# Designing a minibinder for an SMI1/KNR4 family protein

How can a small helical protein grip a surface where carboxylates lie beside nonpolar side chains? Charged groups give up water reluctantly, while nonpolar groups gain from burial, and a binder has to accommodate both. Here the target is an SMI1/KNR4 family protein from Pirellulaceae, and the binder has 64 residues.

Target sequence: MDILDWILRNCPGRVETLADRIEVFHDNGDHSTLWCCNDEAGIQQLRALGSVYSRFDGADLFSSTFKFASSSVPRVKGGVTMTFTLGQLIREVESIGCKFPRTSVPFMYQAGIGYYAVDSRSGRIYEFDSETGDYDEYESLEQLLDDWLSAIR

Starting binder: MERTPEQSEALALFKEILRYVKLSKRDPGAQDEADRLKSEFRRRFGDPLTGKLMNEIASYPDNR

Predicted starting complex, target first:
């Protein structure tokens, strides 16, 4: 699945391409940012996560609803951190005692709500709600995003 | 920054909507409940959430 293609099909808007990122100003007023890959080591690290990263290195989707960790450089706009690195996210997940399956890697989070890990072989997504302590799962990132879209319509 | 009681109620109701949307893939009756909860959300808090609205009402003391 190509995340930008999914976004533009389902959440259309004006696209602005900058030197270091793509910004989408959605018709509904939401705003999404996808940062360019600019480091070969980062590209390899993200490829190890399988299908959840297409051609970006960190993202902030739908006005901070879903934050995709960047490989090694935190993403910042106007002095504000927009998303953690993978290393920072992994440490955060460990610090809260979240127990994802050993074959999965944390990659995405919702600020103040939850954390998400992917099994790179199956594409399965594991969810931890940090407020309730509940776990859940999705068959794929596309299913997660489709369910979110259905909930907000 | 701390959520107000109203923001916490909105977030909890939204989580219920999402739960029933997820259940509807296996239990068709769950979609009716999701639709009822969406109507309740709109009545209490306004139109269904965009990501912007959700971020505003679900803001936890984070890094802002």
């Amino acid at each position: 699945m190509d995340i930008l293609d999914w976004i533009l099909r389902n959440c259309p808007g004006r696209v602005e391409t900058l030197a270091d990122r793509i910004e989408v100003f959605h018709d509904n007023g939401d705003h999404s940012t996808l940062w360019c890959c600019n480091d070969e080591a980062g590209i390899q690290q993200l490829r190890a996560l399988g299908s959840v990263y297409s051609r970006f290195d960190g993202a902030d989707l739908f006005s901070s609803t879903f934050k995709f960790a960047s490989s090694s450089v935190p993403r910042v706009k106007g002095g504000v951190t927009m998303t953690f690195t993978l290393g920072q996210l992994i440490r955060e997940v460990e610090s809260i005692g979240c127990k994802f399956p050993r074959t999965s890697v944390p990659f995405m989070y919702q600020a103040g709500i939850g954390y998400y890990a992917v099994d790179s072989r199956s594409g399965r997504i594991y969810e931890f709600d940090s407020e309730t302590g509940d776990y859940d799962e999705y068959e794929s990132l596309e299913q997660l995003l489709d369910d979110w879209l259905s909930a907000i319509r | 920054m701390e959520r107000t009681p109203e923001q916490s109620e909105a977030l909890a109701l939204f989580k219920e909507i999402l739960r029933y949307v997820k259940l509807s893939k296996r239990d068709p009756g769950a979609q009716d409940e999701a639709d009822r909860l969406k109507s309740e959300f709109r009545r209490r808090f306004g139109d269904p959430l965009t990501g912007k609205l959700m971020n505003e009402i679900a803001s936890y003391p984070d890094n802002r």

All structures and binding effects described here are computed predictions, with no laboratory measurement behind them. Each step edits the binder and compares the result with the parent sequence, the best design so far. Edits carry forward only where stated.

## Step 1: p.Met54Trp

Problem: Does p.Met54Trp help or hurt predicted binding?

Solution: Neither. Met54, in binder helix 3, has no lasting contact with the target. The larger tryptophan reaches target Thr65 and Ile113, but this extra packing brings no clear benefit, and methionine stays.

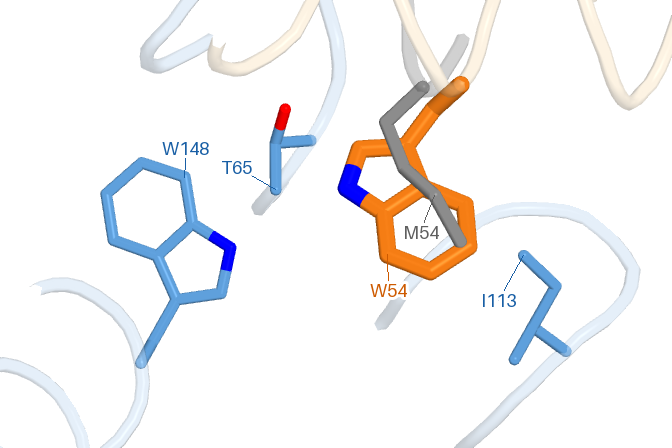
The p.Met54Trp edit near target Thr65, Ile113 and Trp148, with the old side chain gray, the new one orange and target residues blue. Only one of the repeated predictions is pictured each time, with dashes for its possible hydrogen bonds; a bond that most other predictions lack is treated as absent in the text.

## Step 2: p.Phe14Met + p.Thr50Gln + p.Met54Arg

Problem: Would you expect these edits to destabilise the complex?

Solution: Yes, it is predicted to be less stable. In binder helix 1, Phe14 rests on target Ala151 and Ile152, whereas methionine reaches only Ile152. Loop residue Gln50 grazes target Asn28, and Arg54 meets target Ser63. The binder shifts and makes new contacts, but its Gly51 and Lys52 lose their backbone hydrogen bonds to target Asp30, which may outweigh those gains.

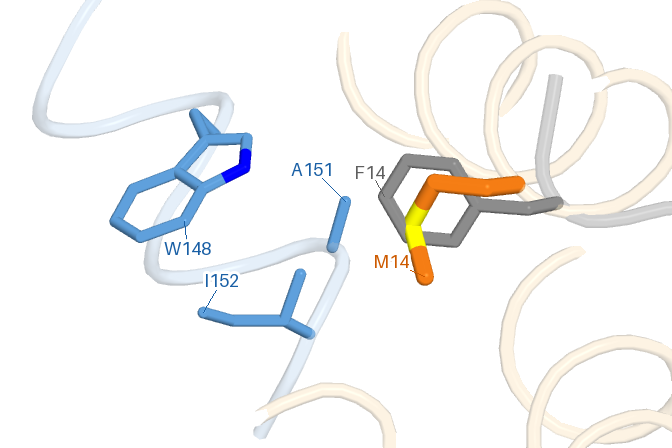
The p.Phe14Met edit beside target Trp148, Ala151 and Ile152.

## Step 3: p.Lys15His + p.Val21Tyr + p.Tyr60Asn

Problem: Is this variant likely to gain or lose affinity?

Solution: It is predicted to lose a great deal, and no reliable bound arrangement emerges. In the parent's helix 1, Lys15 pairs with target Asp129 and Glu131, and Val21 fits against target Asp147, Ser150 and Ala151. Tyr60, in helix 3, touches target Gly112. Lost charge at 15 and crowding at 21 are plausible causes, but cannot be separated here.

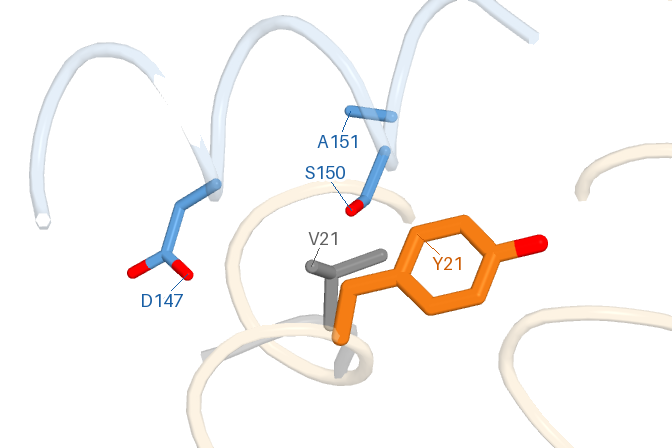
The p.Val21Tyr edit, overlaid on the parent's pose, with target Asp147, Ser150 and Ala151.

## Step 4: p.Tyr60Asp

Problem: Say whether p.Tyr60Asp hurts or helps modelled binding.

Solution: Neither. The ring's contact with target Gly112 goes, and aspartate only brushes target Ala111. Elsewhere, binder Arg42 gains a hydrogen bond to the backbone of target Arg153. Tyrosine stays, though it appears dispensable.

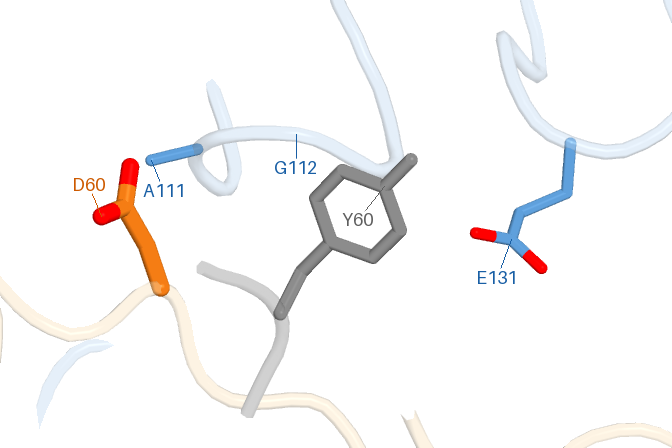
The p.Tyr60Asp edit near target Ala111, Gly112 and Glu131.

## Step 5: p.Arg3Leu + p.Leu49Ile + p.Tyr60Leu

Problem: Should these edits destabilise the complex?

Solution: Yes, predicted stability falls. Leucine cannot replace the salt bridge from binder loop residue Arg3 to target Glu131. Ile49, also in a loop, only skims target Ile152, where leucine packed, and Leu60 has no stable partner. Despite new contacts elsewhere, both backbone hydrogen bonds to target Asp30 vanish. No single edit can be blamed.

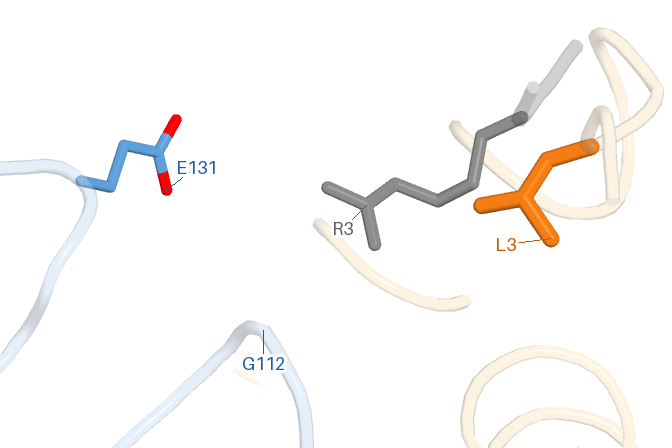
The p.Arg3Leu edit near target Gly112 and Glu131.

## Step 6: p.Asn55Ser

Problem: Is the p.Asn55Ser variant likely to gain or lose affinity?

Solution: Predicted affinity holds. Asn55, in binder helix 3, lightly touches target Ser63 and Ser64. Serine packs against Ser63 and hydrogen-bonds to its backbone, perhaps merely replacing a bond to water. The parent sequence is unchanged.

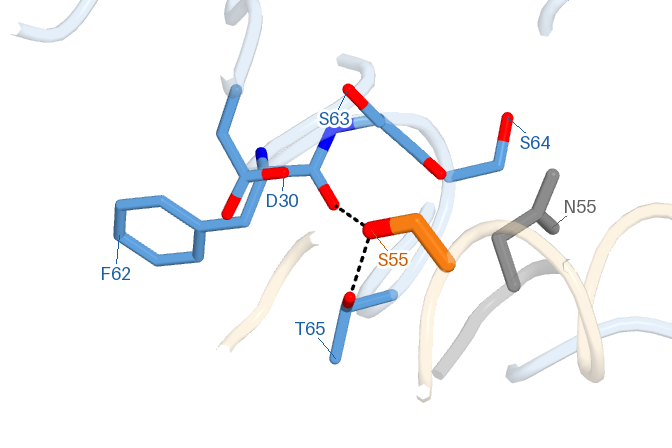
The p.Asn55Ser edit with target Asp30, Phe62, Ser63, Ser64 and Thr65.

## Step 7: p.Lys15Tyr

Problem: Does p.Lys15Tyr help or hurt predicted binding?

Solution: It hurts severely, leaving no dependable model of the complex. Binder Lys15 offers a flexible, positive arm to target Asp129 and Glu131, whereas tyrosine is bulky and neutral. This lone edit suggests that the two carboxylates need a cation, though the ring may also fit poorly.

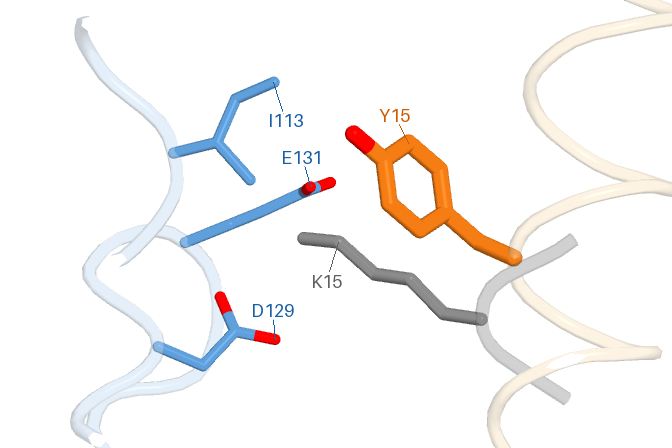
The p.Lys15Tyr edit near target Ile113, Asp129 and Glu131.

## Step 8: p.Lys15His + p.Lys25Glu + p.Tyr60Leu

Problem: Would you expect this combination to destabilise the complex?

Solution: Yes, the modelled complex is less stable. His15, short and mostly neutral, loses both salt bridges and just reaches target Asp129. In binder helix 1, Lys25 pairs with target Asp147; glutamate instead puts a like charge nearby, although it hydrogen-bonds to target Gln143. Leu60 again lacks a partner. Poorer charge matching probably explains the decline.

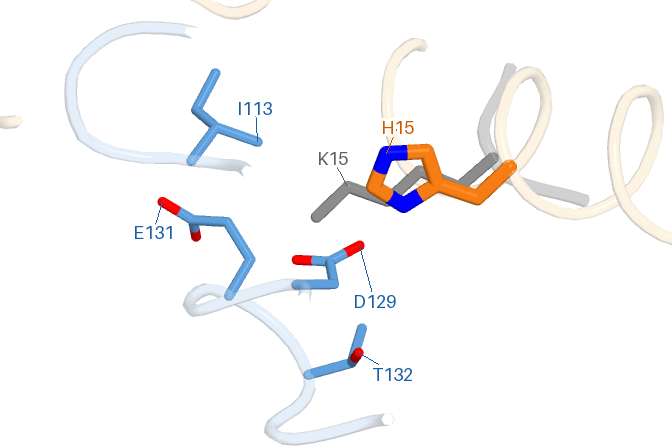
The p.Lys15His edit near target Ile113, Asp129, Glu131 and Thr132.

## Step 9: p.Asn55His

Problem: Assess whether p.Asn55His is likely to raise or lower affinity.

Solution: Neither is predicted. Histidine turns asparagine's light touch into packing on target Ser63 and Ser64, with a hydrogen bond to the Ser63 backbone. Three polar side chains now perform similarly here, suggesting a tolerant position. Asparagine remains.

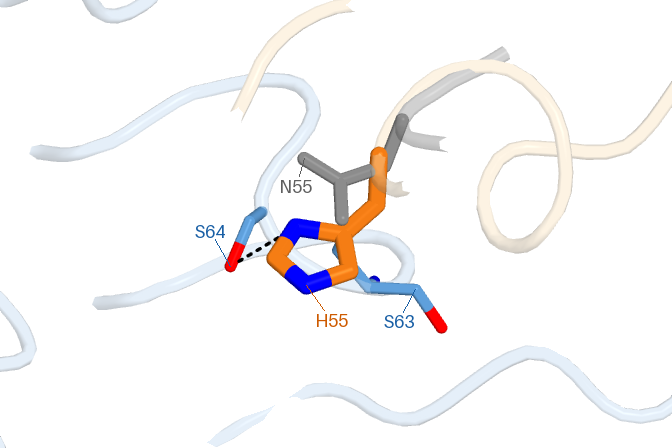
The p.Asn55His edit beside target Ser63 and Ser64.

## Step 10: p.Leu49Pro

Problem: Say whether p.Leu49Pro hurts or helps modelled binding.

Solution: It helps, and this variant becomes the parent sequence. Proline packs on target Ile152, as leucine does. Farther away, binder Lys22 trades packing on target Asp147 for a hydrogen bond to the backbone of target Glu137. These contacts do not clearly explain the gain; proline may stiffen the loop in a useful shape.

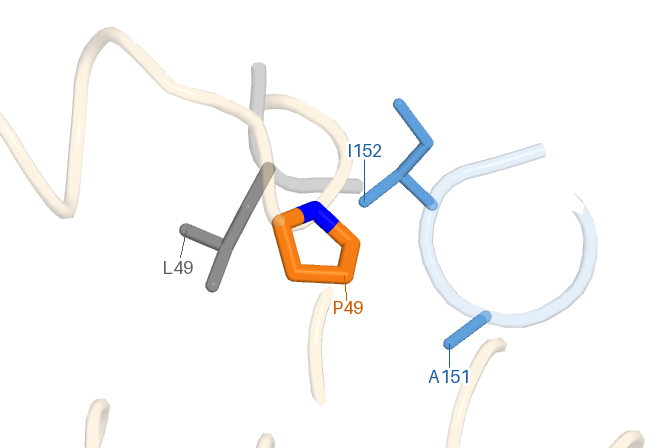
The p.Leu49Pro edit beside target Ala151 and Ile152.

## Step 11: p.Arg3Lys

Problem: Would you expect p.Arg3Lys to destabilise the complex?

Solution: Yes, predicted stability drops. Both side chains form a salt bridge with target Glu131. In the current parent, however, arginine also lies against target Ile113, while lysine packs only on Glu131. Charge alone seems insufficient, and arginine's reach and flat guanidinium group may supply the difference.

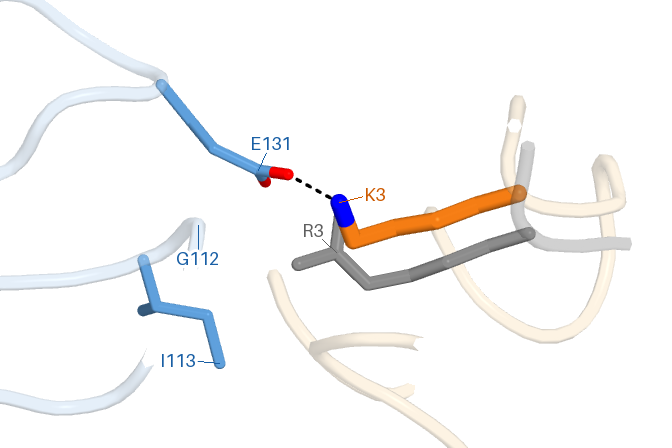
The p.Arg3Lys edit with target Gly112, Ile113 and Glu131.

## Step 12: p.Lys22Arg + p.Lys52Glu + p.Ser59Asn

Problem: Is this variant likely to gain or lose affinity?

Solution: A large loss is predicted, with no trustworthy placement on the target. In the parent, Lys22 of helix 1 engages target Asp136, Glu137 and Tyr138. In helix 3, the Lys52 backbone bonds to target Asp30, and Ser59 has no regular partner. Arg22 preserves the charge, whereas Glu52 reverses it near a carboxylate, so repulsion is a possible but untested cause.

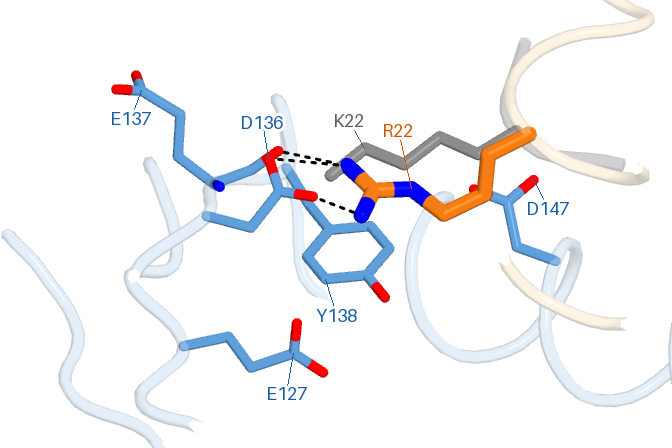
The p.Lys22Arg edit among target Glu127, Asp136, Glu137, Tyr138 and Asp147.

## Step 13: p.Arg3Glu + p.Phe14Ser + p.Pro49Ile

Problem: Do these edits help or hurt predicted binding?

Solution: They hurt greatly, and the binder's position becomes uncertain. Glu3 places a negative charge where arginine paired with target Glu131. Ser14 removes the ring that covers target Trp148, Ala151 and Ile152 in the parent, and Ile49 replaces the favorable proline. Any or all could contribute.

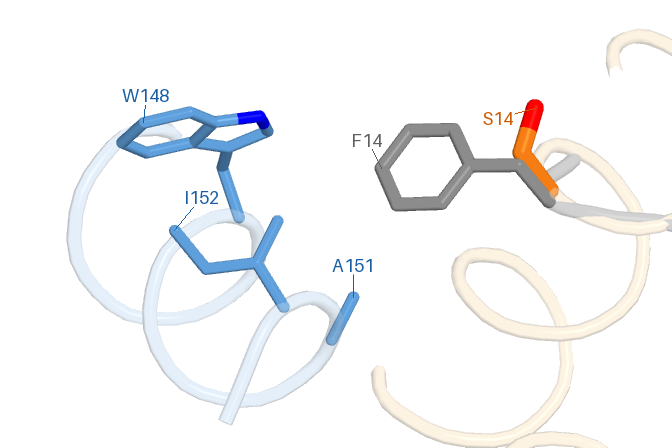
The p.Phe14Ser edit, overlaid on the parent's pose, with target Trp148, Ala151 and Ile152.

## Step 14: p.Lys22Arg + p.Asp47Phe + p.Pro61Gln

Problem: Would you expect this combination to destabilise the complex?

Solution: No, it is predicted to be much more stable, and all three edits enter the parent sequence. Arg22 keeps lysine's contacts and adds a salt bridge and packing with target Asp147. In the binder's loop, Asp47 has no steady partner, but phenylalanine lies against target Ile152 and Arg153. Position 61, in helix 3, stays clear of the target. Binder Thr50 also settles onto target Asn28 and Asp30.

Better charge pairing and nonpolar burial probably contribute, though neither is isolated. Arg22 is evidently compatible with the site, which points toward the other edits in step 12.

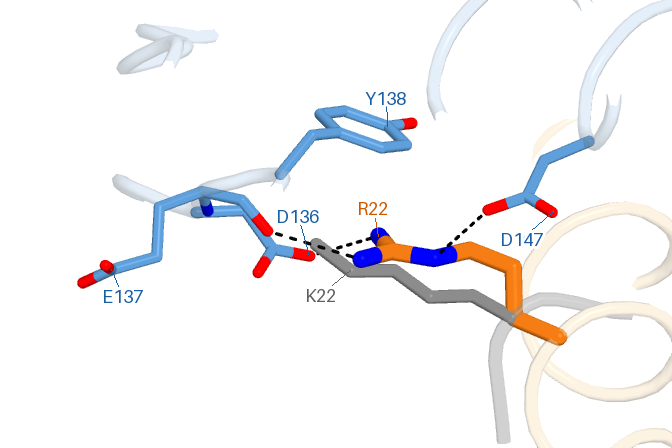
The p.Lys22Arg edit with target Asp136, Glu137, Tyr138 and Asp147.

## Step 15: p.Met1Asp + p.Ile17Tyr + p.Phe47Trp

Problem: Is this variant likely to gain or lose affinity?

Solution: Predicted affinity falls sharply, and no convincing complex forms. Terminal Met1 has no lasting target contact. Ile17, in binder helix 1, sits against target Ala151, and Phe47 against target Ile152 and Arg153. Enlarging both may overfill this region, though that remains an inference.

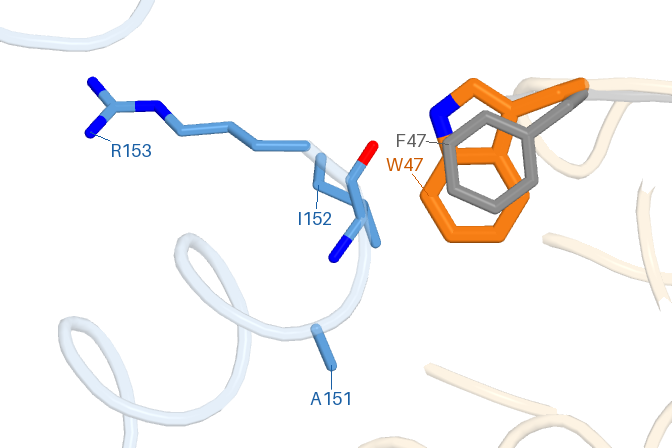
The p.Phe47Trp edit, overlaid on the parent's pose, with target Ala151, Ile152 and Arg153.

## Step 16: p.Val21Arg + p.Arg22Ala + p.Phe47Leu

Problem: Say whether these edits hurt or help modelled binding.

Solution: They hurt badly, leaving the binding mode unresolved. Arg21 puts a long, charged chain where valine meets target Ser150 and Ala151. Ala22 cannot form salt bridges, and Leu47 offers less surface than phenylalanine. Moving the positive charge one position apparently does not compensate.

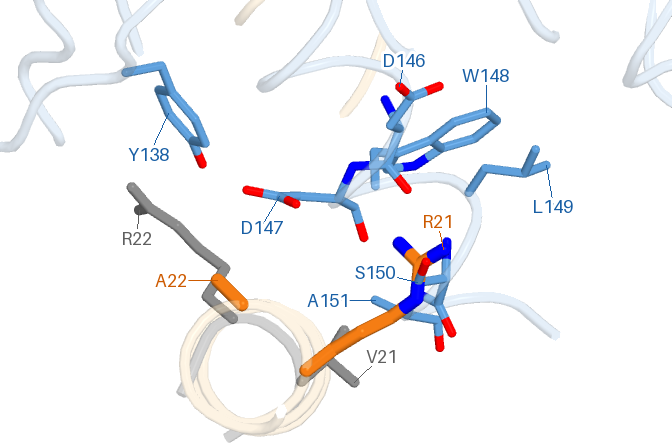
The p.Val21Arg + p.Arg22Ala edits, overlaid on the parent's pose, near target Tyr138, Asp147, Ser150 and Ala151.

## Step 17: p.Arg22Ile

Problem: Would you expect p.Arg22Ile to destabilise the complex?

Solution: Yes, a large destabilisation is predicted, with no credible bound structure. Isoleucine can neither pair with target Asp136 and Asp147 nor offer a side-chain hydrogen bond to the backbone of target Glu137. This single edit supports the need for a long cation at binder position 22.

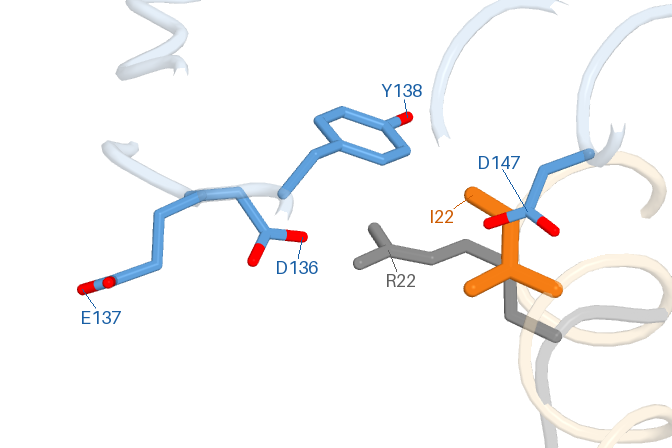
The p.Arg22Ile edit, overlaid on the parent's pose, with target Asp136, Glu137, Tyr138 and Asp147.

## What this target wants

The best design comes from step 14 and carries p.Lys22Arg + p.Asp47Phe + p.Leu49Pro + p.Pro61Gln. It is predicted to bind far better than the start, with a confidently modelled interface.

Final binder: MERTPEQSEALALFKEILRYVRLSKRDPGAQDEADRLKSEFRRRFGFPPTGKLMNEIASYQDNR

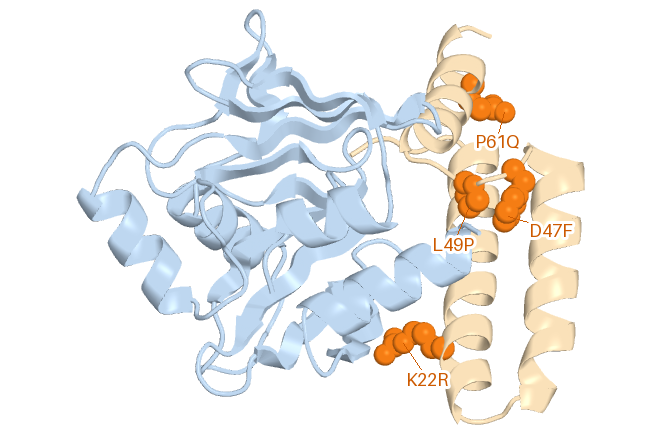
The final complex, with the target pale blue, the binder pale orange and side chains that differ from the start as orange spheres.

The predictions favor long, positive side chains facing the target's carboxylates: binder Arg3 at Glu131, Lys15 at Asp129, Arg22 at Asp136 and Asp147, and Lys25 at Asp147. Single edits support the first three most directly.

They also favor fitted nonpolar cover around target Ala151 and Ile152, supplied by binder Phe14, Ile17, Leu18, Val21, Phe47 and Pro49. The backbone hydrogen bonds from binder Gly51 and Lys52 to target Asp30 appear worth preserving, while the single edits at binder positions 54, 55 and 60 change little.

The predictions argue against neutralising or reversing the binder's interface charges. Less certainly, because those edits come in groups, they also disfavor shrinking binder Phe14 or adding bulk at positions 17, 21 and 47.